Student: The target is a SnoaL-like protein from Actinomycetes: MAVADLLEPADAVSLSAGGGRTRDTRLTPSAPGNPTPMVSIHELYRRWLDELWHGNRDVAADLVTEDFVGHWPDRDVTGPADLAAVVRETHAMFTDLSFALEVGPVVEGDLVAARWTGRGRTAQGPMRFVGHDILRVRDGRFAEYWVATRTDS

The starting nanobody, numbered sequentially along its chain, is: QVQLVESGGGLVQAGGSLRLSCAASESLRNFKIFGWFRQAPGPEREFVATIIAITDLTYYRNSVKGRFTISRDNAKNTVYLQMNNMKPEDTAVYYCAATKPATDLAIEEFDYWGQGTQVTVSS

Co-folded model of the target and the binder:
């Protein structure tokens, strides 16, 4: 869960793409003259990392399903409200918390995997950590999450 | 009422190992952060180690990195401090501490404290 100098996509706003992004017949097209950009799984993960995990907790309901389950080492986190609370608690432990994408995201089917680094300052000094995300997508949002983290020596 | 009870202290020779335990009177899942602090003769407790409950992320005082390991066992409601390659300067009363979810989330602001266990490292 980190933001590097990734491209910063627009928040959940519509993005008018250039002429190369044409969908097959699987989706109802937008009204003429007002194209609605489609959010890729890659862009969904960037919002997860760049927005949610950098403190924009209000987007949790936009990014995860109502029945979302996140598997943290200590407990499962269920639904957007619990996820937002974990983000809030995590940010409260540091003064300069940030995350940078290191590897990925790698997308296979409905799964996303990524490796990130995190850093922040505690009362005891700077702390660095690494983690791996695996997320499952359903209906354009994340439905399940597995995270593994460790403090970087 | 939350109680934290340390055990496993005692006398150890320099270079030796000791494991402290901190038994909680309720589920460890009720807490956000666990920590170990110590106080040598003198006015101040000093930070030793913390573990963030949900992530298992740990943080150590620089002088104990690589020698001490904080861990926990939720099934036993117990937090541990494994202390290896001990030095005379590790001699202190060791305290277990914990926080619950609250608005004051500074890592050094612990709500619950044990009574302490003496650790003495002899040469």
């Amino acid at each position: 869960m980190a933001v590097a100098d990734l491209l910063e996509p627009a928040d959940a706003v519509s993005l008018s793409a250039g002429g190369g992004r044409t969908r097959d017949t699987r989706l109802t097209p937008s009204a003429p003259g007002n194209p609605t950009p489609m959010v890729s799984i890659h862009e969904l993960y960037r919002r997860w990392l760049d927005e949610l995990w950098h403190g924009n907790r209000d987007v949790a309901a936009d990014l995860v399903t109502e029945d979302f389950v996140g598997h943290w080492p200590d407990r499962d986190v269920t639904g957007p409200a619990d996820l937002a609370a974990v983000v809030r608690e995590t940010h409260a432990m540091f003064t300069d918390l940030s995350f940078a994408l290191e590897v990925g995201p790698v997308v296979e089917g409905d799964l996303v995997a990524a490796r990130w680094t995190g850093r922040g300052r505690t009362a005891q000094g700077p702390m660095r950590f690494v983690g791996h995300d695996i997320l499952r997508v359903r209906d354009g949002r994340f439905a399940e999450y597995w995270v593994a983290t460790r403090t970087d020596s | 009422q939350v109680q934290l009870v340390e055990s496993g202290g005692g006398l150890v020779q320099a270079g030796g190992s000791l494991r402290l335990s901190c038994a909680a009177s309720e589920s460890l899942r009720n807490f956000k952060i666990f920590g170990w602090f110590r106080q040598a003769p003198g006015p101040e407790r000093e930070f030793v180690a913390t573990i963030i409950a949900i992530t298992d992320l740990t943080y150590y005082r620089n002088s104990v990195k690589g020698r001490f390991t904080i861990s926990r066992d939720n099934a036993k409601n117990t937090v541990y401090l494994q202390m290896n390659n001990m030095k005379p300067e590790d001699t202190a009363v060791y305290y277990c501490a914990a926080t619950k979810p609250a608005t004051d989330l500074a890592i050094e602001e612990f709500d619950y404290w044990g009574q302490g266990t003496q650790v003495t490292v002899s040469s």

Tutor: All structures and binding outcomes here are computed predictions, not experimental measurements.

Student: What happens with methionine in place of Ile54, in the binder's CDR2? The isoleucine rests against target Trp72, Asp74, Arg75 and Val86, with a backbone hydrogen bond to Asp74.

Tutor: Predicted affinity increases, and this mutant becomes the baseline. Met54 keeps the packing on Trp72, Arg75 and Val86. It loses Asp74, but binder Arg29 now hydrogen-bonds to that residue's backbone. A flexible, unbranched side chain may fit this patch more comfortably.

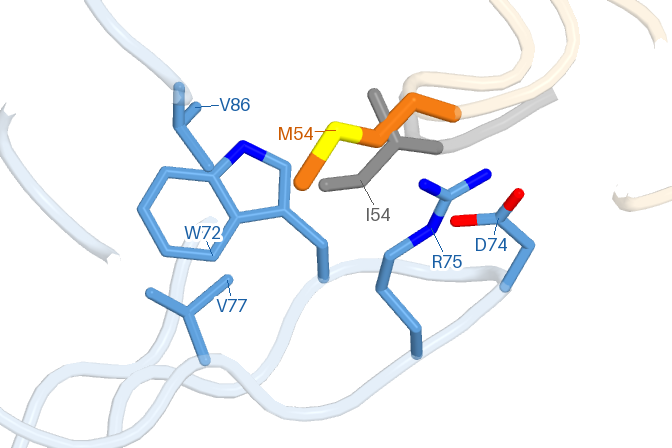
Methionine in place of Ile54 near target Trp72, Asp74, Arg75 and Val86, with the old side chain gray, the new one orange and the target's residues blue. Each close-up shows one of several predicted models, with close polar atoms joined by dashes; the text follows the consensus of the predictions, so the two can differ.

Student: And asparagine in place of Asp104, a CDR3 residue with no steady target contact?

Tutor: Computed binding goes up sharply, so the baseline takes this mutation too. Asn104 forms a backbone hydrogen bond with target Ala123. Binder Ala102 settles against target Glu89, while binder Lys32 leaves target Met93 and forms a salt bridge with Glu89, despite lying near the target's positive Arg75. Removing a negative charge may let CDR3 approach the helix carrying Glu89.

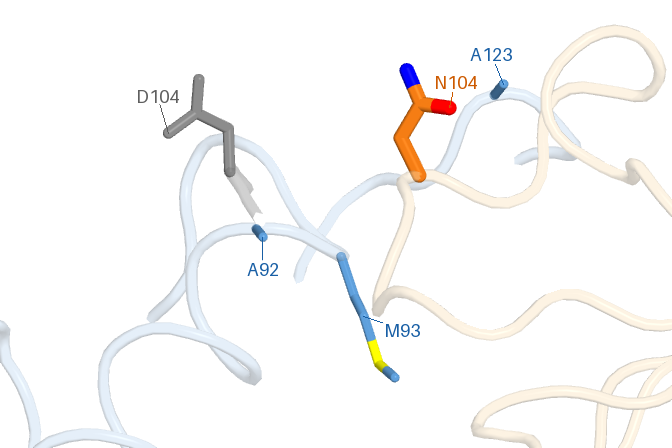
Asparagine in place of Asp104, with the old binder laid onto the new pose, near target Ala92, Met93 and Ala123.

Student: In CDR2, Leu57 lies against target Met127, Phe129, Thr149 and Arg150. What about isoleucine in its place?

Tutor: That mutant is predicted to bind more weakly. Ile57 retains only Phe129 and Thr149. Branching closer to the backbone probably shortens its reach across these strands.

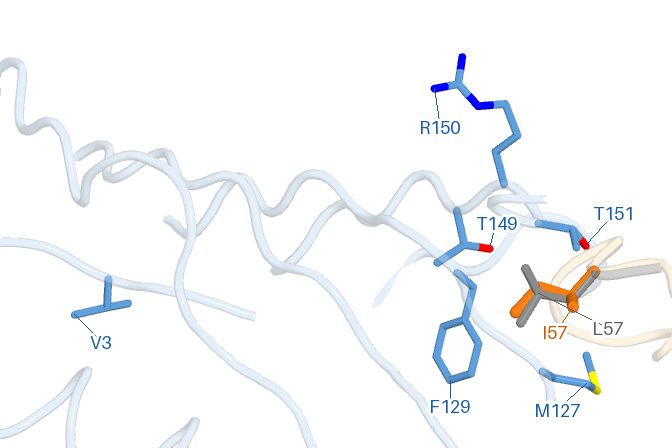
Isoleucine in place of Leu57, near target Met127, Phe129, Thr149 and Arg150.

Student: What does aspartate in place of Ile33 do? That CDR1 residue touches target Met93.

Tutor: It is predicted to be severely damaging. No reliable bound arrangement emerges, so new contacts are unknown. Presumably a charged group is costly against methionine's nonpolar side chain.

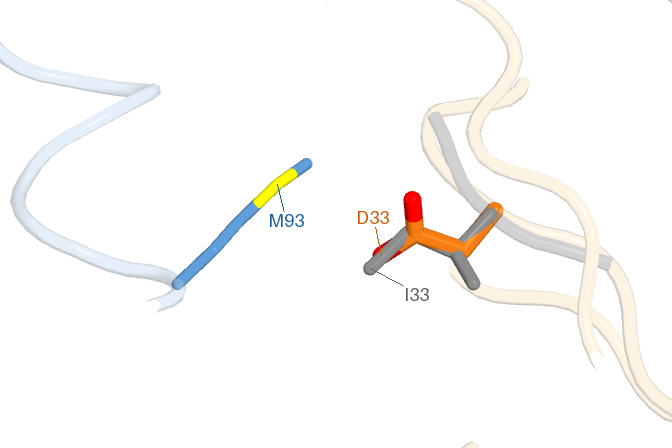
Aspartate in place of Ile33, laid onto the earlier design's pose, beside target Met93.

Student: How about tyrosine in place of CDR2's Ala53, which only grazes target Asp74?

Tutor: Predicted affinity decreases steeply, and the mutant's position on the target is uncertain. The ring may be too large for the space, or may distort CDR2.

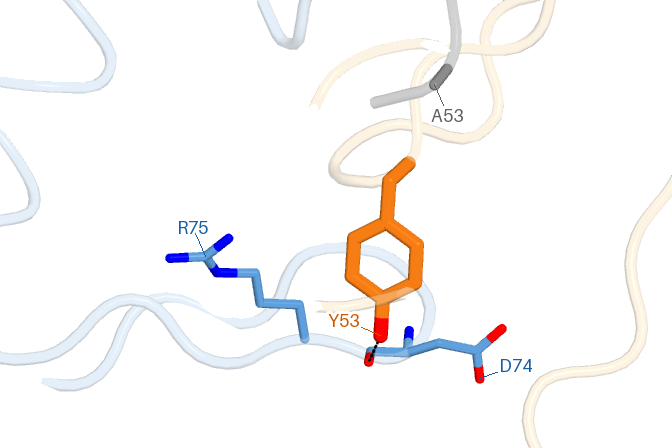
Tyrosine in place of Ala53, near target Asp74 and Arg75.

Student: In the baseline, CDR3's Ala102 sits against target Glu89 and Met93. What if arginine takes its place?

Tutor: Computed binding goes down. Arg102 merely brushes target Arg88 and Glu89, without a salt bridge. Binder Ile33 loses target Met93 and binder Leu105 loses Thr122, although binder Lys32 and Ile107 pick up Met93 and Ala123, respectively. A small side chain seems to sit better against this helix.

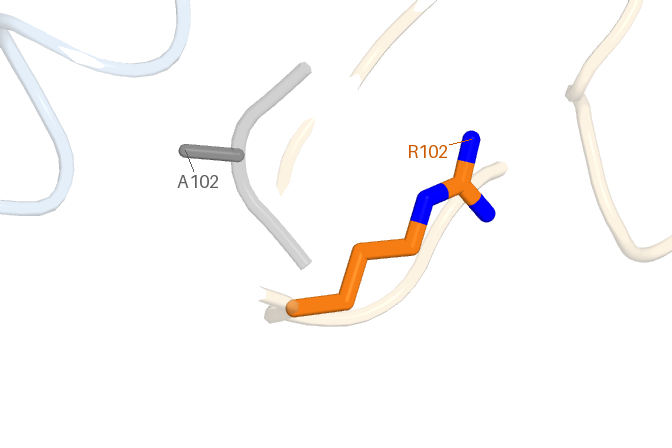
Arginine in place of Ala102, with the old binder laid onto the new pose and no target residue close enough to draw.

Student: What about serine in place of Thr55, whose backbone hydrogen-bonds from CDR2 to target Thr149?

Tutor: The mutation is predicted to be tolerated, with no real gain, so the baseline stands. Ser55 keeps the backbone bond, and threonine's methyl group apparently adds little.

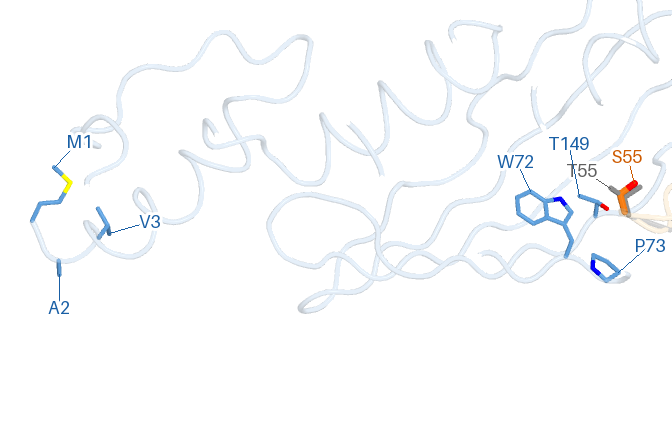
Serine in place of Thr55, near target Trp72, Pro73 and Thr149.

Student: And arginine in place of Met54? In the current baseline, the methionine contacts target Trp72, Arg75 and Val86, and the backbone bond to Asp74 is back.

Tutor: This mutant is predicted to bind far more weakly, with no dependable placement on the target. A positive charge is probably unwelcome beside Arg75 and the nonpolar surfaces of Trp72 and Val86.

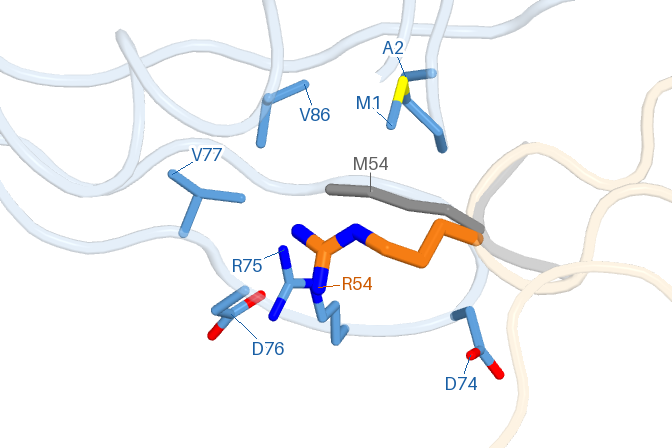
Arginine in place of Met54, laid onto the earlier design's pose, near target Asp74, Arg75 and Val86.

Student: CDR2's Tyr59 lies along target Gln124, Gly125, Pro126 and Met127, hydrogen-bonding to the backbones of Gln124 and Pro126. What does tryptophan in its place do?

Tutor: Predicted affinity hardly moves, and Tyr59 stays. Trp59 keeps only the Met127 contact and loses the hydrogen bonds. The contacts don't explain why that costs so little.

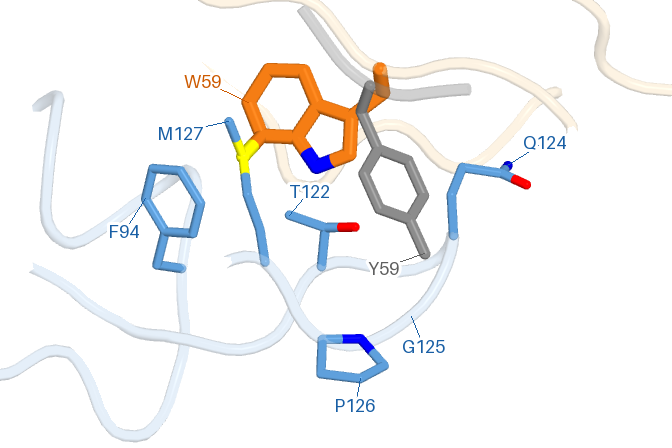
Tryptophan in place of Tyr59, near target Gln124, Gly125, Pro126 and Met127.

Student: What about lysine in place of Ala102, the residue against target Glu89 and Met93?

Tutor: It is predicted to be damaging. Lys102 scarcely reaches Glu89, and binder Leu105 loses both its packing on target Thr122 and its backbone bond to Gln124. New contacts from binder Arg29 to target Asp74 and binder Lys32 to Met93 apparently don't compensate. Like arginine, a long, positive side chain seems to unseat CDR3.

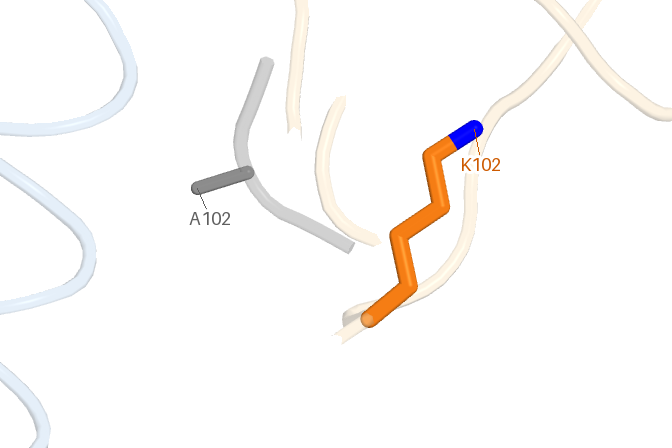
Lysine in place of Ala102, with the old binder laid onto the new pose and no target residue near enough to show.

Student: And histidine in place of Lys32, the CDR1 residue that forms a salt bridge with target Glu89 close to Arg75?

Tutor: Computed binding goes down a long way. His32 touches Glu89 and Met93, but the salt bridge is gone and the binder shifts. Binder Ala102 leaves those same residues, and binder Leu105 leaves target Thr122. Histidine is shorter and mostly neutral, so lysine's reach and charge probably anchor the binder.

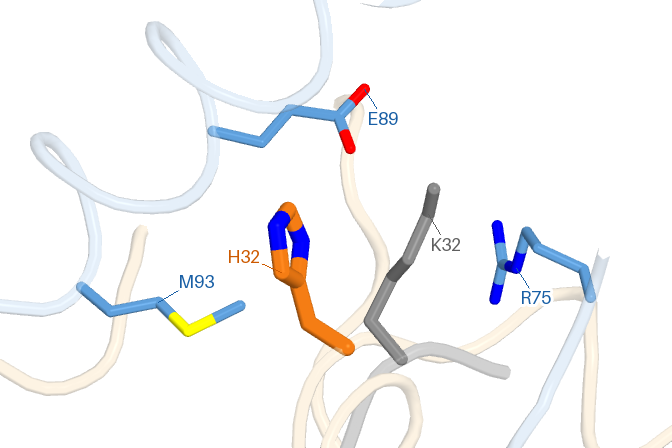
Histidine in place of Lys32, near target Arg75, Glu89 and Met93.

Student: What happens with asparagine in place of Asp56, a CDR2 residue that skims target Pro73?

Tutor: Predicted affinity is about level, and the baseline is unchanged. Asn56 skims Pro73 too, so charge seems to matter little here.

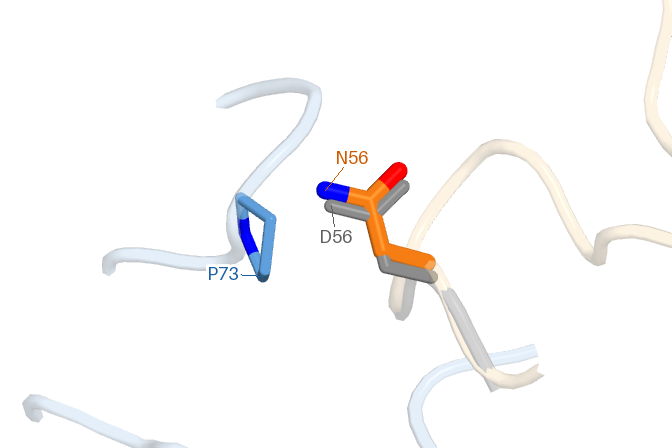
Asparagine in place of Asp56, beside target Pro73.

Student: How about tryptophan in place of Met54, with its packing on target Trp72, Arg75 and Val86 and its backbone bond to Asp74?

Tutor: It is predicted to be tolerated, but Met54 stays. Trp54 keeps Arg75 and Val86 while losing Trp72 and the backbone bond. Binder Asp56 and Asn104 gain packing on target Pro73 and Met93, respectively, perhaps offsetting that. The site appears to accept uncharged bulk.

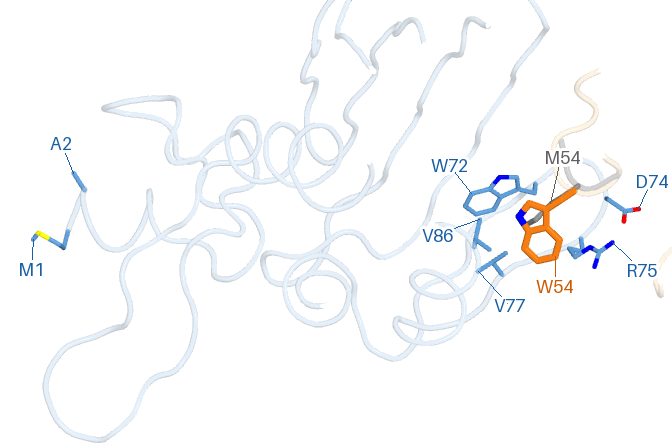
Tryptophan in place of Met54, near target Trp72, Asp74, Arg75 and Val86.

Student: And tryptophan in place of Thr55, which has just its backbone bond to target Thr149?

Tutor: This mutant is predicted to bind more tightly and becomes the baseline. Trp55 keeps that bond, nestles among target Trp53, Trp72, Thr90, Trp116 and Thr149, and hydrogen-bonds to Thr90. Binder Asp56 also settles onto target Pro73. The indole ring probably fills an aromatic pocket that threonine and serine are too short to reach.

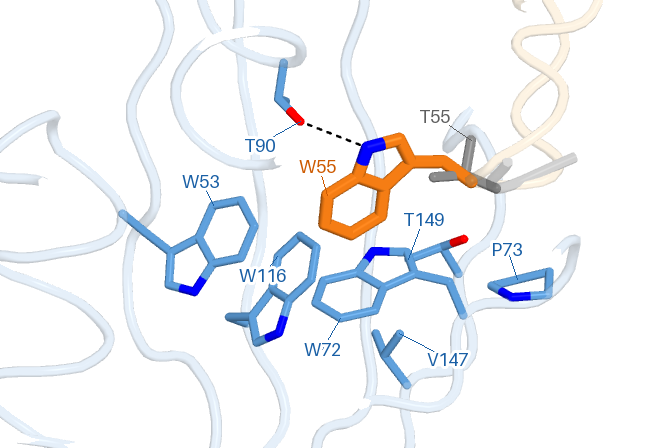
Tryptophan in place of Thr55, among target Trp53, Trp72, Thr90, Trp116 and Thr149.

Student: What about arginine in place of CDR2's Thr58, whose backbone hydrogen-bonds to target Thr151?

Tutor: Computed binding stays about the same, so Thr58 remains. Arg58 keeps the bond and adds no contact, suggesting that the backbone does the work.

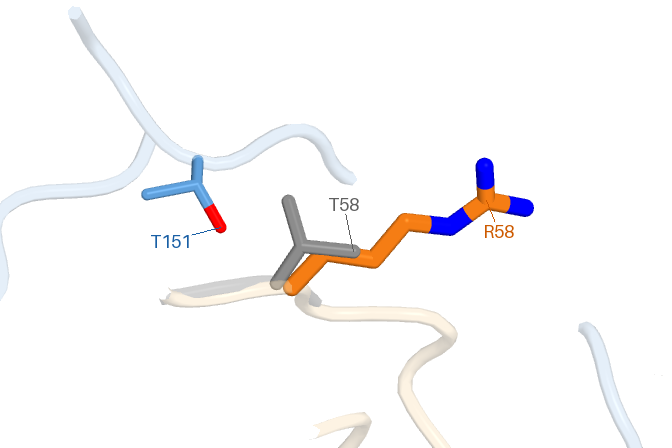
Arginine in place of Thr58, beside target Thr151.

Student: Which design is best overall?

Tutor: The one with Met54, Trp55 and Asn104. Its modelled interface is confident, and it is predicted to bind far more tightly than the start: QVQLVESGGGLVQAGGSLRLSCAASESLRNFKIFGWFRQAPGPEREFVATIIAMWDLTYYRNSVKGRFTISRDNAKNTVYLQMNNMKPEDTAVYYCAATKPATNLAIEEFDYWGQGTQVTVSS

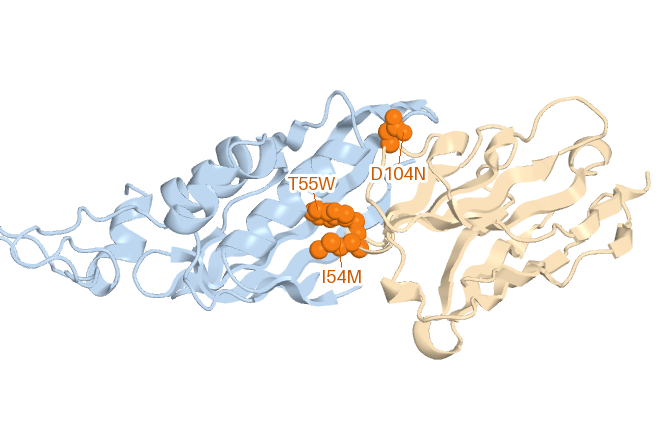
The whole final complex, with the target pale blue, the binder pale orange and the side chains that differ from the start as orange spheres.

Student: So what does this target want from a binder?

Tutor: In CDR2, the predictions favor tryptophan at 55 for the target's tryptophan-lined pocket, a sizeable nonpolar residue such as methionine at 54, leucine at 57 and a small residue at 53. Backbone bonds from 55 and 58 hold the target's strand at Thr149 and Thr151, while binder positions 56, 58 and 59 tolerate the substitutions tried.

Facing the target's helix at Glu89 and Met93, they favor lysine at 32, a nonpolar residue at 33 and little bulk at 102. Neutral asparagine at 104 suits the target loop at Ala123.

They disfavor negative charge at binder positions 33 and 104, long positive side chains at 54 and 102, a large ring at 53, isoleucine at 57, and giving up Lys32's salt bridge.